Side-chain edits to a minibinder against an Lrp/AsnC family transcriptional regulator

This site on an Lrp/AsnC family transcriptional regulator mixes arginine, lysine and glutamate side chains with nonpolar ones, across strands and neighboring helices. The chemical problem for a binder is to cover the nonpolar surface without leaving charged or hydrogen-bonding groups buried and unpaired. All structures and binding changes described here are computed predictions, not experimental observations.

Target sequence: MLARSVPLSASAVTRRVRRLRSEGFIAADVAMLAPKLTARRLRALVRVQVHEHAEERGIAALRASLAAEDAVQMILDVAGADDLAVLVCVRDMADYNALAERLFQNEPAVRRYETSFIKRVHKQVRW

Starting minibinder, 88 residues: SHEARGQLRDRDGNVLWELPPVDPNDLQVYVDEDEILLDLPASELRFIIDWGDDEVVVRDGDTLEEIARYPSEDGSDDFVNPHTNDNR

Folding the sequences together gives this model.
Amino acid sequence: MLARSVPLSASAVTRRVRRLRSEGFIAADVAMLAPKLTARRLRALVRVQVHEHAEERGIAALRASLAAEDAVQMILDVAGADDLAVLVCVRDMADYNALAERLFQNEPAVRRYETSFIKRVHKQVRW
Amino acid sequence: SHEARGQLRDRDGNVLWELPPVDPNDLQVYVDEDEILLDLPASELRFIIDWGDDEVVVRDGDTLEEIARYPSEDGSDDFVNPHTNDNR
């Protein structure tokens, strides 16, 4: 049940249930907690720096690879120390690691990347 | 990747707290609203980062005991996982 739907220790699952009950969200142990645990989403903002000597053709190929990925939601050319900002949404960390390995770690144009895991979206509008 | 350790940083980018020096590929991240669970199964380590109204707290993920506490402006602190590709 709760422990079977996520790879968490029994104590971590117990803590989450206790917290939700103390905050008045649980009158009984119900399915609403289980869908939250089983319908996992991991959203991340990845800032990417390309090598100074990266060729334009290699950078364009990187953007094309990113654009082809269903998990990639936005690709932005940015000013400053980084060159790209990439918004990704995957199910869990294993999916993220596989994606990042394929798109960034094994990509010759990428010098470094830095991942910020998104906790909450406060506002999202079309621009 | 030779310097990739997940870090809790304040709004100015200062490192408040850092994962111990363990295999970065062992890291599993679970996010739930104002809480991040950091699981390192090969190292048998677990941490929880818990954001409140004006503080962020790091806890042992098994015992829930507080490890560290920092002032925070309503979630402005961030958990970041940096990675540098080995050269070329």
């Amino acid at each position: 049940m709760l422990a079977r739907s996520v790879p968490l220790s029994a104590s971590a699952v117990t803590r989450r249930v206790r917290r939700l009950r103390s905050e008045g969200f649980i009158a009984a142990d119900v399915a609403m907690l289980a869908p939250k645990l089983t319908a996992r989403r991991l959203r991340a903002l990845v800032r990417v720096q390309v090598h100074e000597h990266a060729e334009e053709r290699g950078i364009a190929a990187l953007r094309a690879s990113l654009a082809a990925e269903d998990a990639v939601q936005m690709i932005l050319d940015v000013a400053g120390a980084d060159d790209l900002a990439v918004l990704v949404c995957v199910r869990d960390m294993a999916d993220y690691n596989a994606l990042a390995e394929r798109l960034f770690q094994n990509e010759p144009a990428v010098r470094r990347y830095e991942t910020s895991f998104i906790k909450r979206v406060h506002k999202q509008v079309r621009w | 990747s030779h310097e990739a350790r997940g870090q809790l940083r304040d709004r100015d980018g200062n490192v408040l707290w850092e994962l111990p020096p363990v295999d970065p590929n062992d890291l599993q991240v679970y996010v739930d609203e104002d809480e991040i669970l950091l699981d390192l199964p090969a190292s048998e380590l677990r941490f929880i980062i818990d954001w409140g109204d004006d503080e962020v707290v790091v806890r042992d993920g098994d015992t829930l005991e507080e490890i560290a506490r920092y002032p925070s402006e309503d979630g402005s602190d961030d958990f970041v996982n940096p990675h540098t590709n080995d050269n070329r």

Each candidate is made from, and compared with, the incumbent, meaning the best design so far.

The first candidate carries L64A, in a binder loop where Leu64 rests against target Arg15. With L64A in place, predicted binding is about the same. Ala64 keeps no lasting contact, so the leucine probably contributes little.

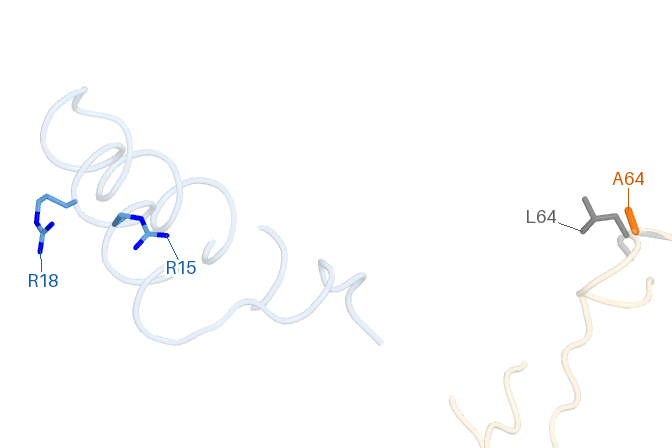
L64A beside target Arg15 and Arg18, with the old side chain gray, the new one orange and target residues blue. The close-ups each come from a single predicted structure, whose polar contacts are dashed; the text counts only contacts that most of the models share.

G61Y replaces a binder loop glycine that grazes target Ser9. The binder ends up with worse predicted binding. No reliable bound arrangement emerges; the loop may need glycine's flexibility or lack room for a ring.

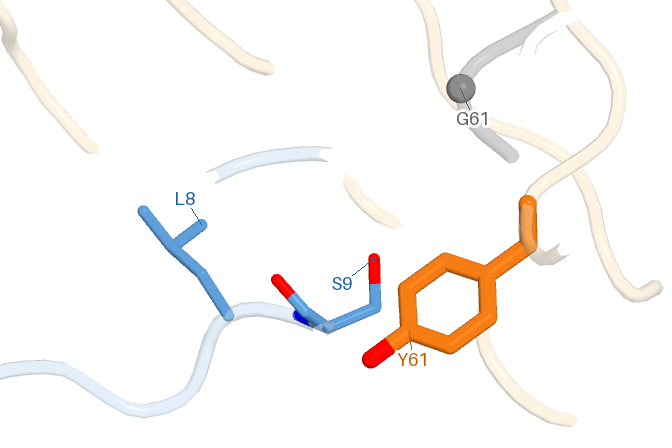
G61Y laid onto the earlier design's pose, with target Leu8 and Ser9.

V29L+Y30F alters binder strand 3, where Val29 lies against target Met93 and Phe117, and Tyr30 against target Pro7, Leu8 and Arg40. The prediction is unfavorable. The binder cannot be placed with confidence, and either the larger leucine or the missing hydroxyl could be responsible.

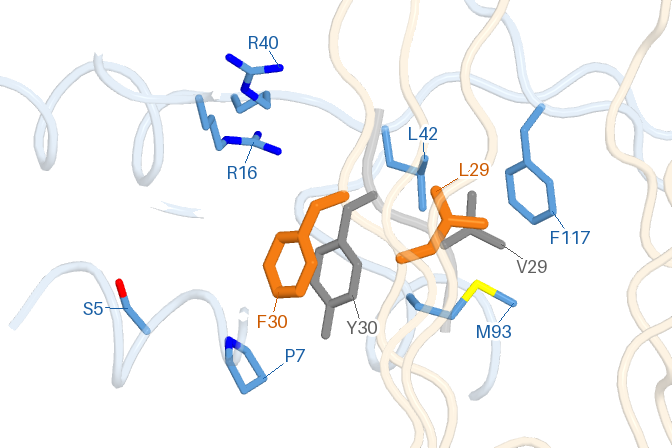
V29L+Y30F with target Ser5, Pro7, Arg16, Arg40, Leu42, Met93 and Phe117.

L64M+N87D changes the binder leucine on target Arg15 and a loop asparagine that skims target His51. The pair is a neutral change for modelled binding. Met64 holds no contact and Asp87 stays marginal, again suggesting that the Arg15 contact is dispensable. The starting design remains the incumbent.

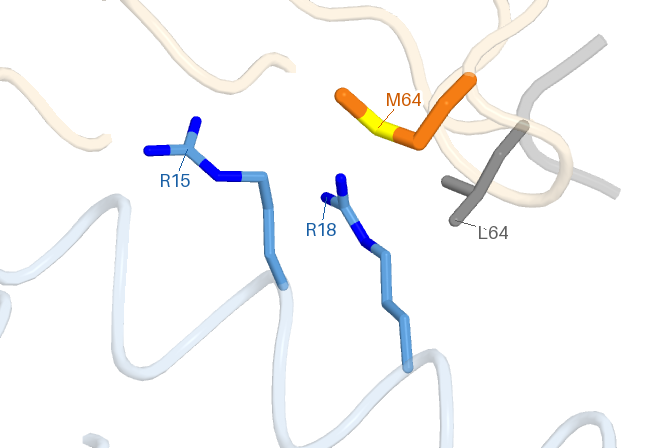
L64M with target Arg15 and Arg18.

P82V sits in binder strand 8, where the proline only brushes target Arg112, Tyr113 and Glu114. When it goes in, predicted affinity rises sharply, and this candidate becomes the incumbent. The binder shifts, setting Val82 against target Glu114 and His2 against target Gln105, although binder Arg9 nears the like-charged target Arg112. Proline lacks a backbone NH and distorts strands, whereas valine favors them, so strand 8 probably pairs better with the target's strand.

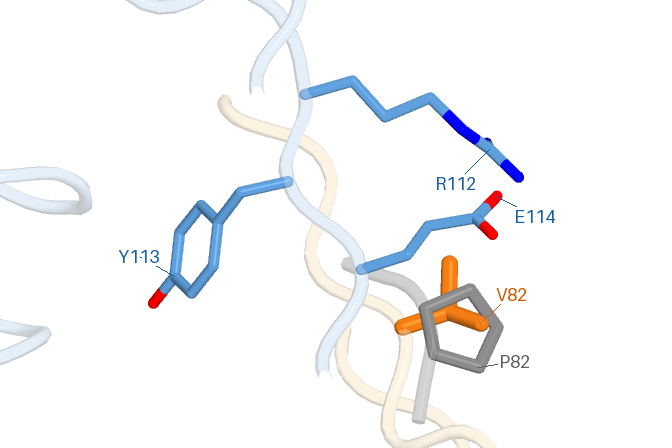
P82V with target Arg112, Tyr113 and Glu114.

G61A+H83M replaces binder Gly61, now without a stable contact, and strand 8's His83, which lies against target Tyr113 and hydrogen-bonds to it, both backbone to backbone and through a further bond. The candidate shows a loss in computed affinity. In a shifted pose, Met83 keeps the backbone pairing and touches target Gln105 and Tyr113, but lacks the further bond. That may explain the loss, though G61A could contribute.

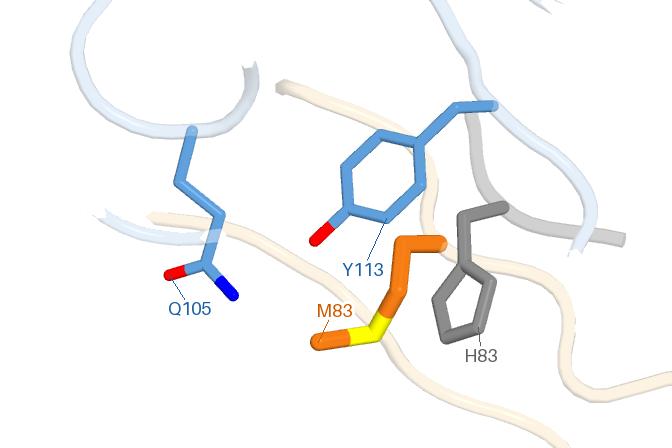
H83M with target Gln105 and Tyr113.

R9M removes a binder strand 1 arginine that forms a salt bridge with target Glu114 while sitting near target Arg47 and Arg112. With R9M in place, the binder is expected to bind far worse. No dependable pose is found. The salt bridge apparently outweighs the nearby repulsion, and neutral methionine cannot supply it.

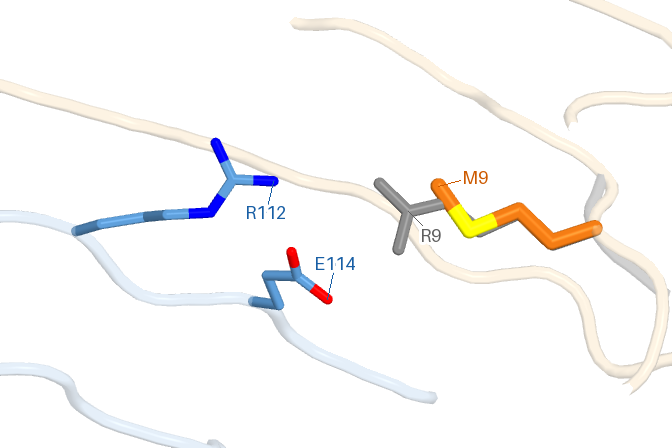
R9M laid onto the earlier design's pose, with target Arg112 and Glu114.

L37F+F79Y changes binder Leu37 in strand 4, now without a lasting contact, and Phe79 in strand 8, which grazes target Thr115, Ser116 and Phe117. Modelled binding ends up much worse. The complex is too uncertain for contacts to explain why or to separate the edits.

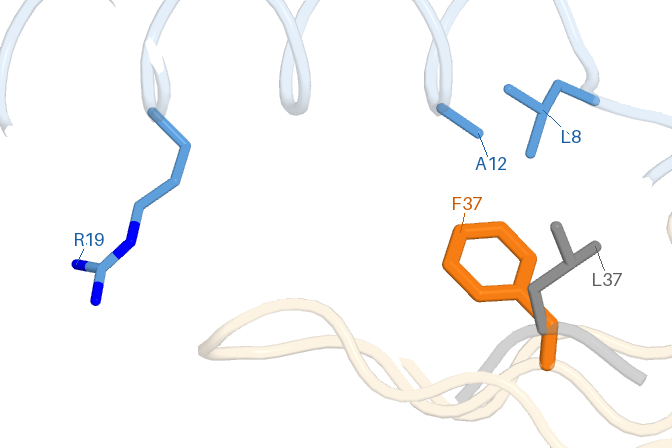
L37F with target Leu8, Ala12 and Arg19.

D62E+N81L alters a binder loop aspartate with no regular partner and strand 8's Asn81, whose backbone pairs with target Thr115. The predicted effect is favorable, and both edits join the incumbent. As the pose adjusts, Leu81 keeps the backbone bond and also meets target Phe117, while Glu62 stays free. Nonpolar contact with the ring is a plausible reason, but neither edit is tested alone.

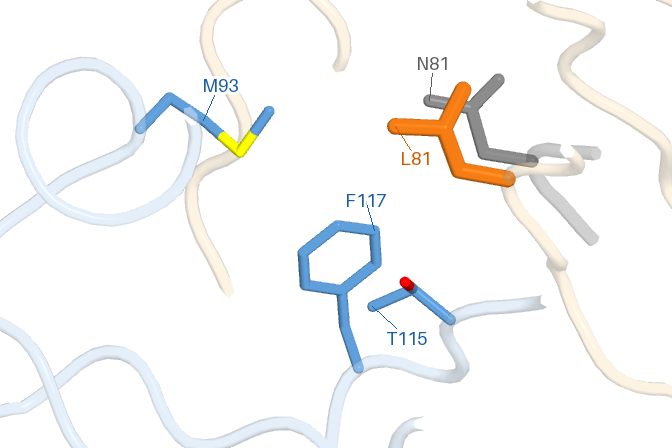
N81L with target Met93, Thr115 and Phe117.

F79Y+V80L changes neighbors in binder strand 8, with Phe79 now against target Phe117 and Val80 against target Glu114. The pair is a large setback for predicted binding. No trustworthy pose results. Both candidates containing F79Y fare badly, hinting that its hydroxyl is poorly accommodated, although each has another edit.

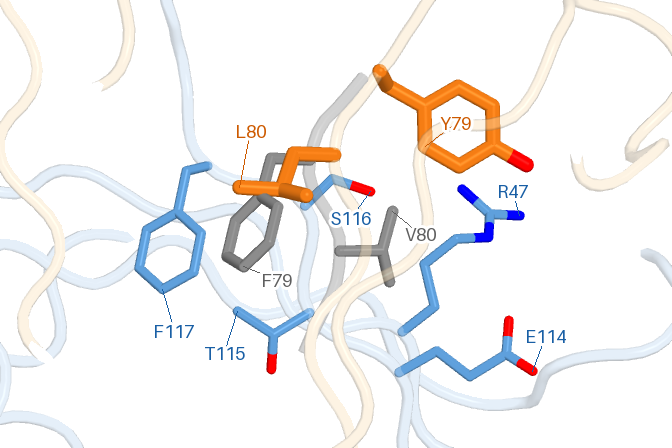
F79Y+V80L with target Arg47, Glu114, Thr115, Ser116 and Phe117.

I36L+H83I replaces binder Ile36, which reaches target Lys119 from strand 4, and His83, paired with target Tyr113. With these edits, computed affinity falls steeply. Leu36 loses its contact, and Ile83 takes over the backbone bond to target Thr115 from binder Leu81, suggesting that the strands slip out of register. Binder Asp78 and Val80 lose their contacts with target Ser116 and Glu114. New contacts, including a salt bridge from binder Asp77 to target Lys119, seem not to compensate.

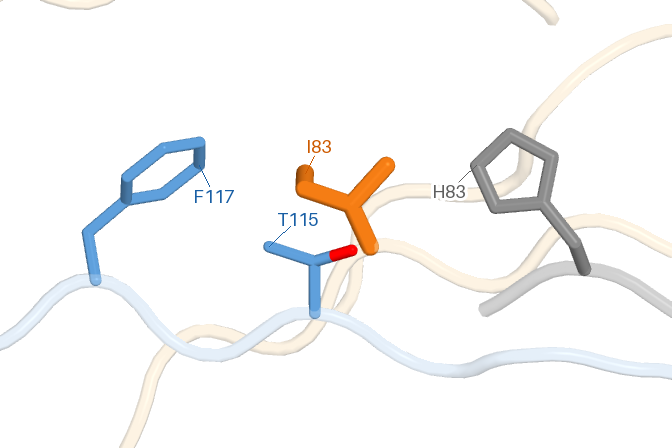
H83I with target Thr115 and Phe117, the old binder laid onto the new pose.

N25H+H83N changes binder loop residue Asn25, at the fringe of target Asn97, and again His83, on target Tyr113. This candidate shows a gain in predicted affinity and becomes the incumbent. His25 hydrogen-bonds to target Glu101, and Asn83 preserves both packing and backbone pairing with Tyr113, though the shifted pose costs binder Asn85 its bond to the backbone of target Phe104. The new polar contact may help, but the credit cannot be divided.

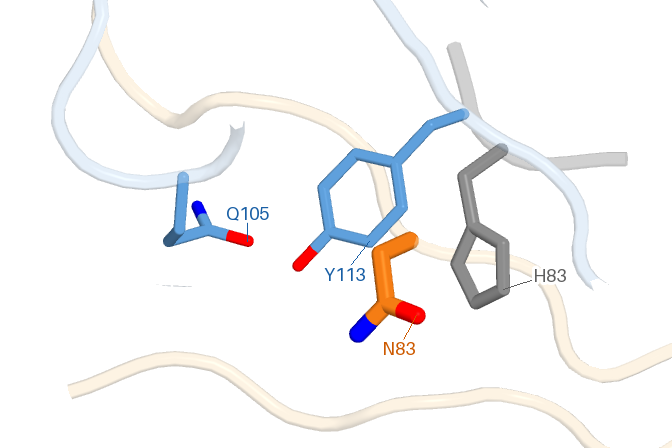
H83N with target Gln105 and Tyr113.

A4W enlarges a binder strand 1 alanine that has no persistent target contact. With A4W in place, the binder is predicted to bind better, and the edit is kept. Trp4 has no persistent contact either. The pose shifts, bringing binder His25 against target Asn97 while binder Pro24 loses its backbone bond to that residue. The contacts do not clearly explain the gain.

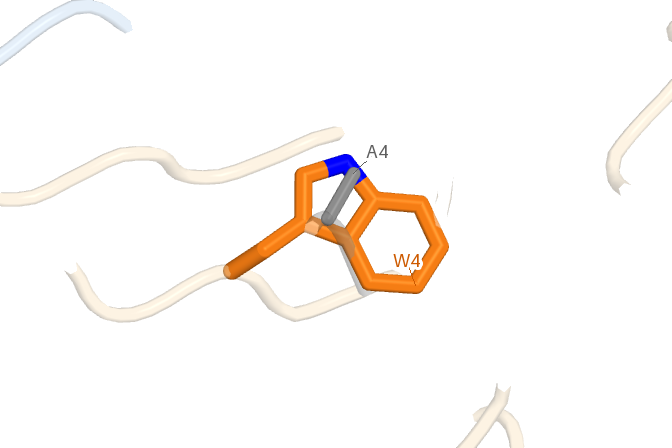
A4W, with no target residue close enough to draw.

L27F+L37I changes binder loop residue Leu27, which rests on target Met93, and binder Leu37, which holds no contact. Expected binding ends up worse. Phe27 still meets Met93, but the binder moves: its Pro24 regains the bond to target Asn97, its His25 leaves that residue, and its Asn85 loses a bond to the backbone of target Val110. The ring may be too bulky, though L37I cannot be excluded.

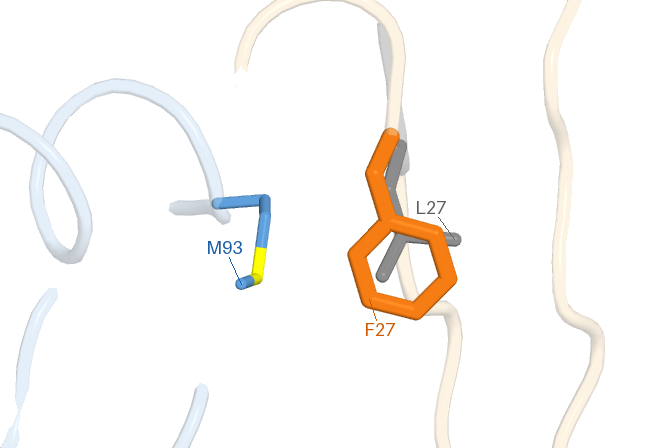
L27F with target Met93.

L27S puts a small polar side chain in place of the same binder leucine on target Met93. The prediction is strongly unfavorable. Ser27 hardly reaches target Met93 or Asn97, and binder His25 loses its hold on target Asn97 and Glu101, although binder Val31 gains target Phe117. Together with the phenylalanine result, this suggests that a medium-sized nonpolar side chain seats the loop best.

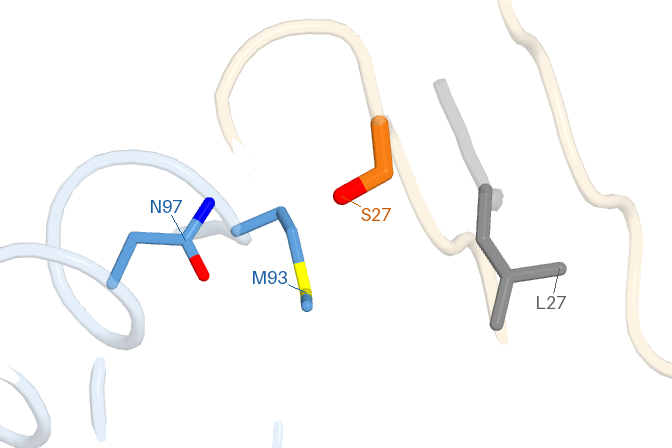
L27S with target Met93 and Asn97.

D32L+D78Y removes binder Asp32 in strand 3, which skims target Lys119, and Asp78 in strand 8, which hydrogen-bonds to target Ser116. The pair is a setback for modelled binding. In the altered pose, binder Leu32 and Tyr30 lie against the target's Leu37, while Tyr78 only brushes Ser116. The added nonpolar contact may not repay the lost hydrogen bond and the loss of negative charge near a basic surface.

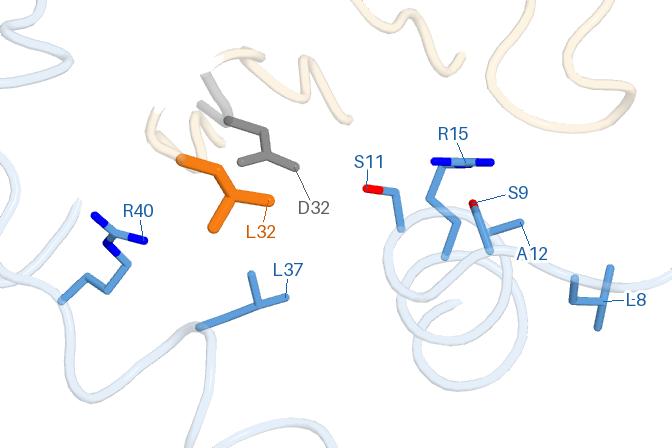
D32L with target Leu8, Ser9, Ser11, Ala12, Arg15, Leu37 and Arg40.

The best design overall carries A4W+N25H+D62E+N81L+P82V+H83N. It is predicted to bind far better than the start, and its interface is modelled with confidence.

Final sequence: SHEWRGQLRDRDGNVLWELPPVDPHDLQVYVDEDEILLDLPASELRFIIDWGDDEVVVRDGETLEEIARYPSEDGSDDFVLVNTNDNR

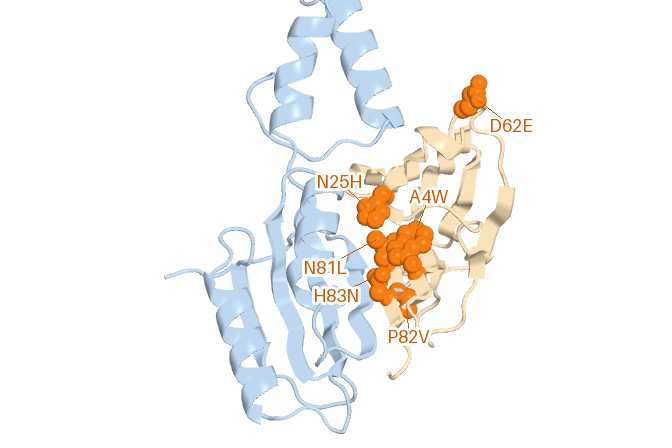
The whole final complex, with the target pale blue, the binder pale orange and side chains that differ from the start as orange spheres.

Against this target, the predictions favor a binder strand held in register, with the backbones of binder residues 81, 83 and 85 paired to target Thr115, Tyr113 and Arg111. Valine in place of proline at binder position 82 is the clearest single gain. Leucine at 81 and a polar residue at 83, particularly asparagine, also look suitable, on the evidence of paired edits.

Around that strand, the favored design covers target Met93 and Phe117 with the medium-sized aliphatic side chains of Leu27, Val29 and Leu81. It also supplies polar partners: binder Arg9 for target Glu114, His25 for target Glu101, Asp78 for target Ser116, and the untested Glu33 and Asp34 for target Arg120. Binder Trp4 is favored for unclear reasons, and position 64 appears tolerant. The predictions argue against removing the charge at binder position 9, putting serine at 27 or putting tyrosine at 61. Less certainly, they disfavor an aromatic ring at 27, tyrosine at 78 or 79, and nonpolar residues at 83.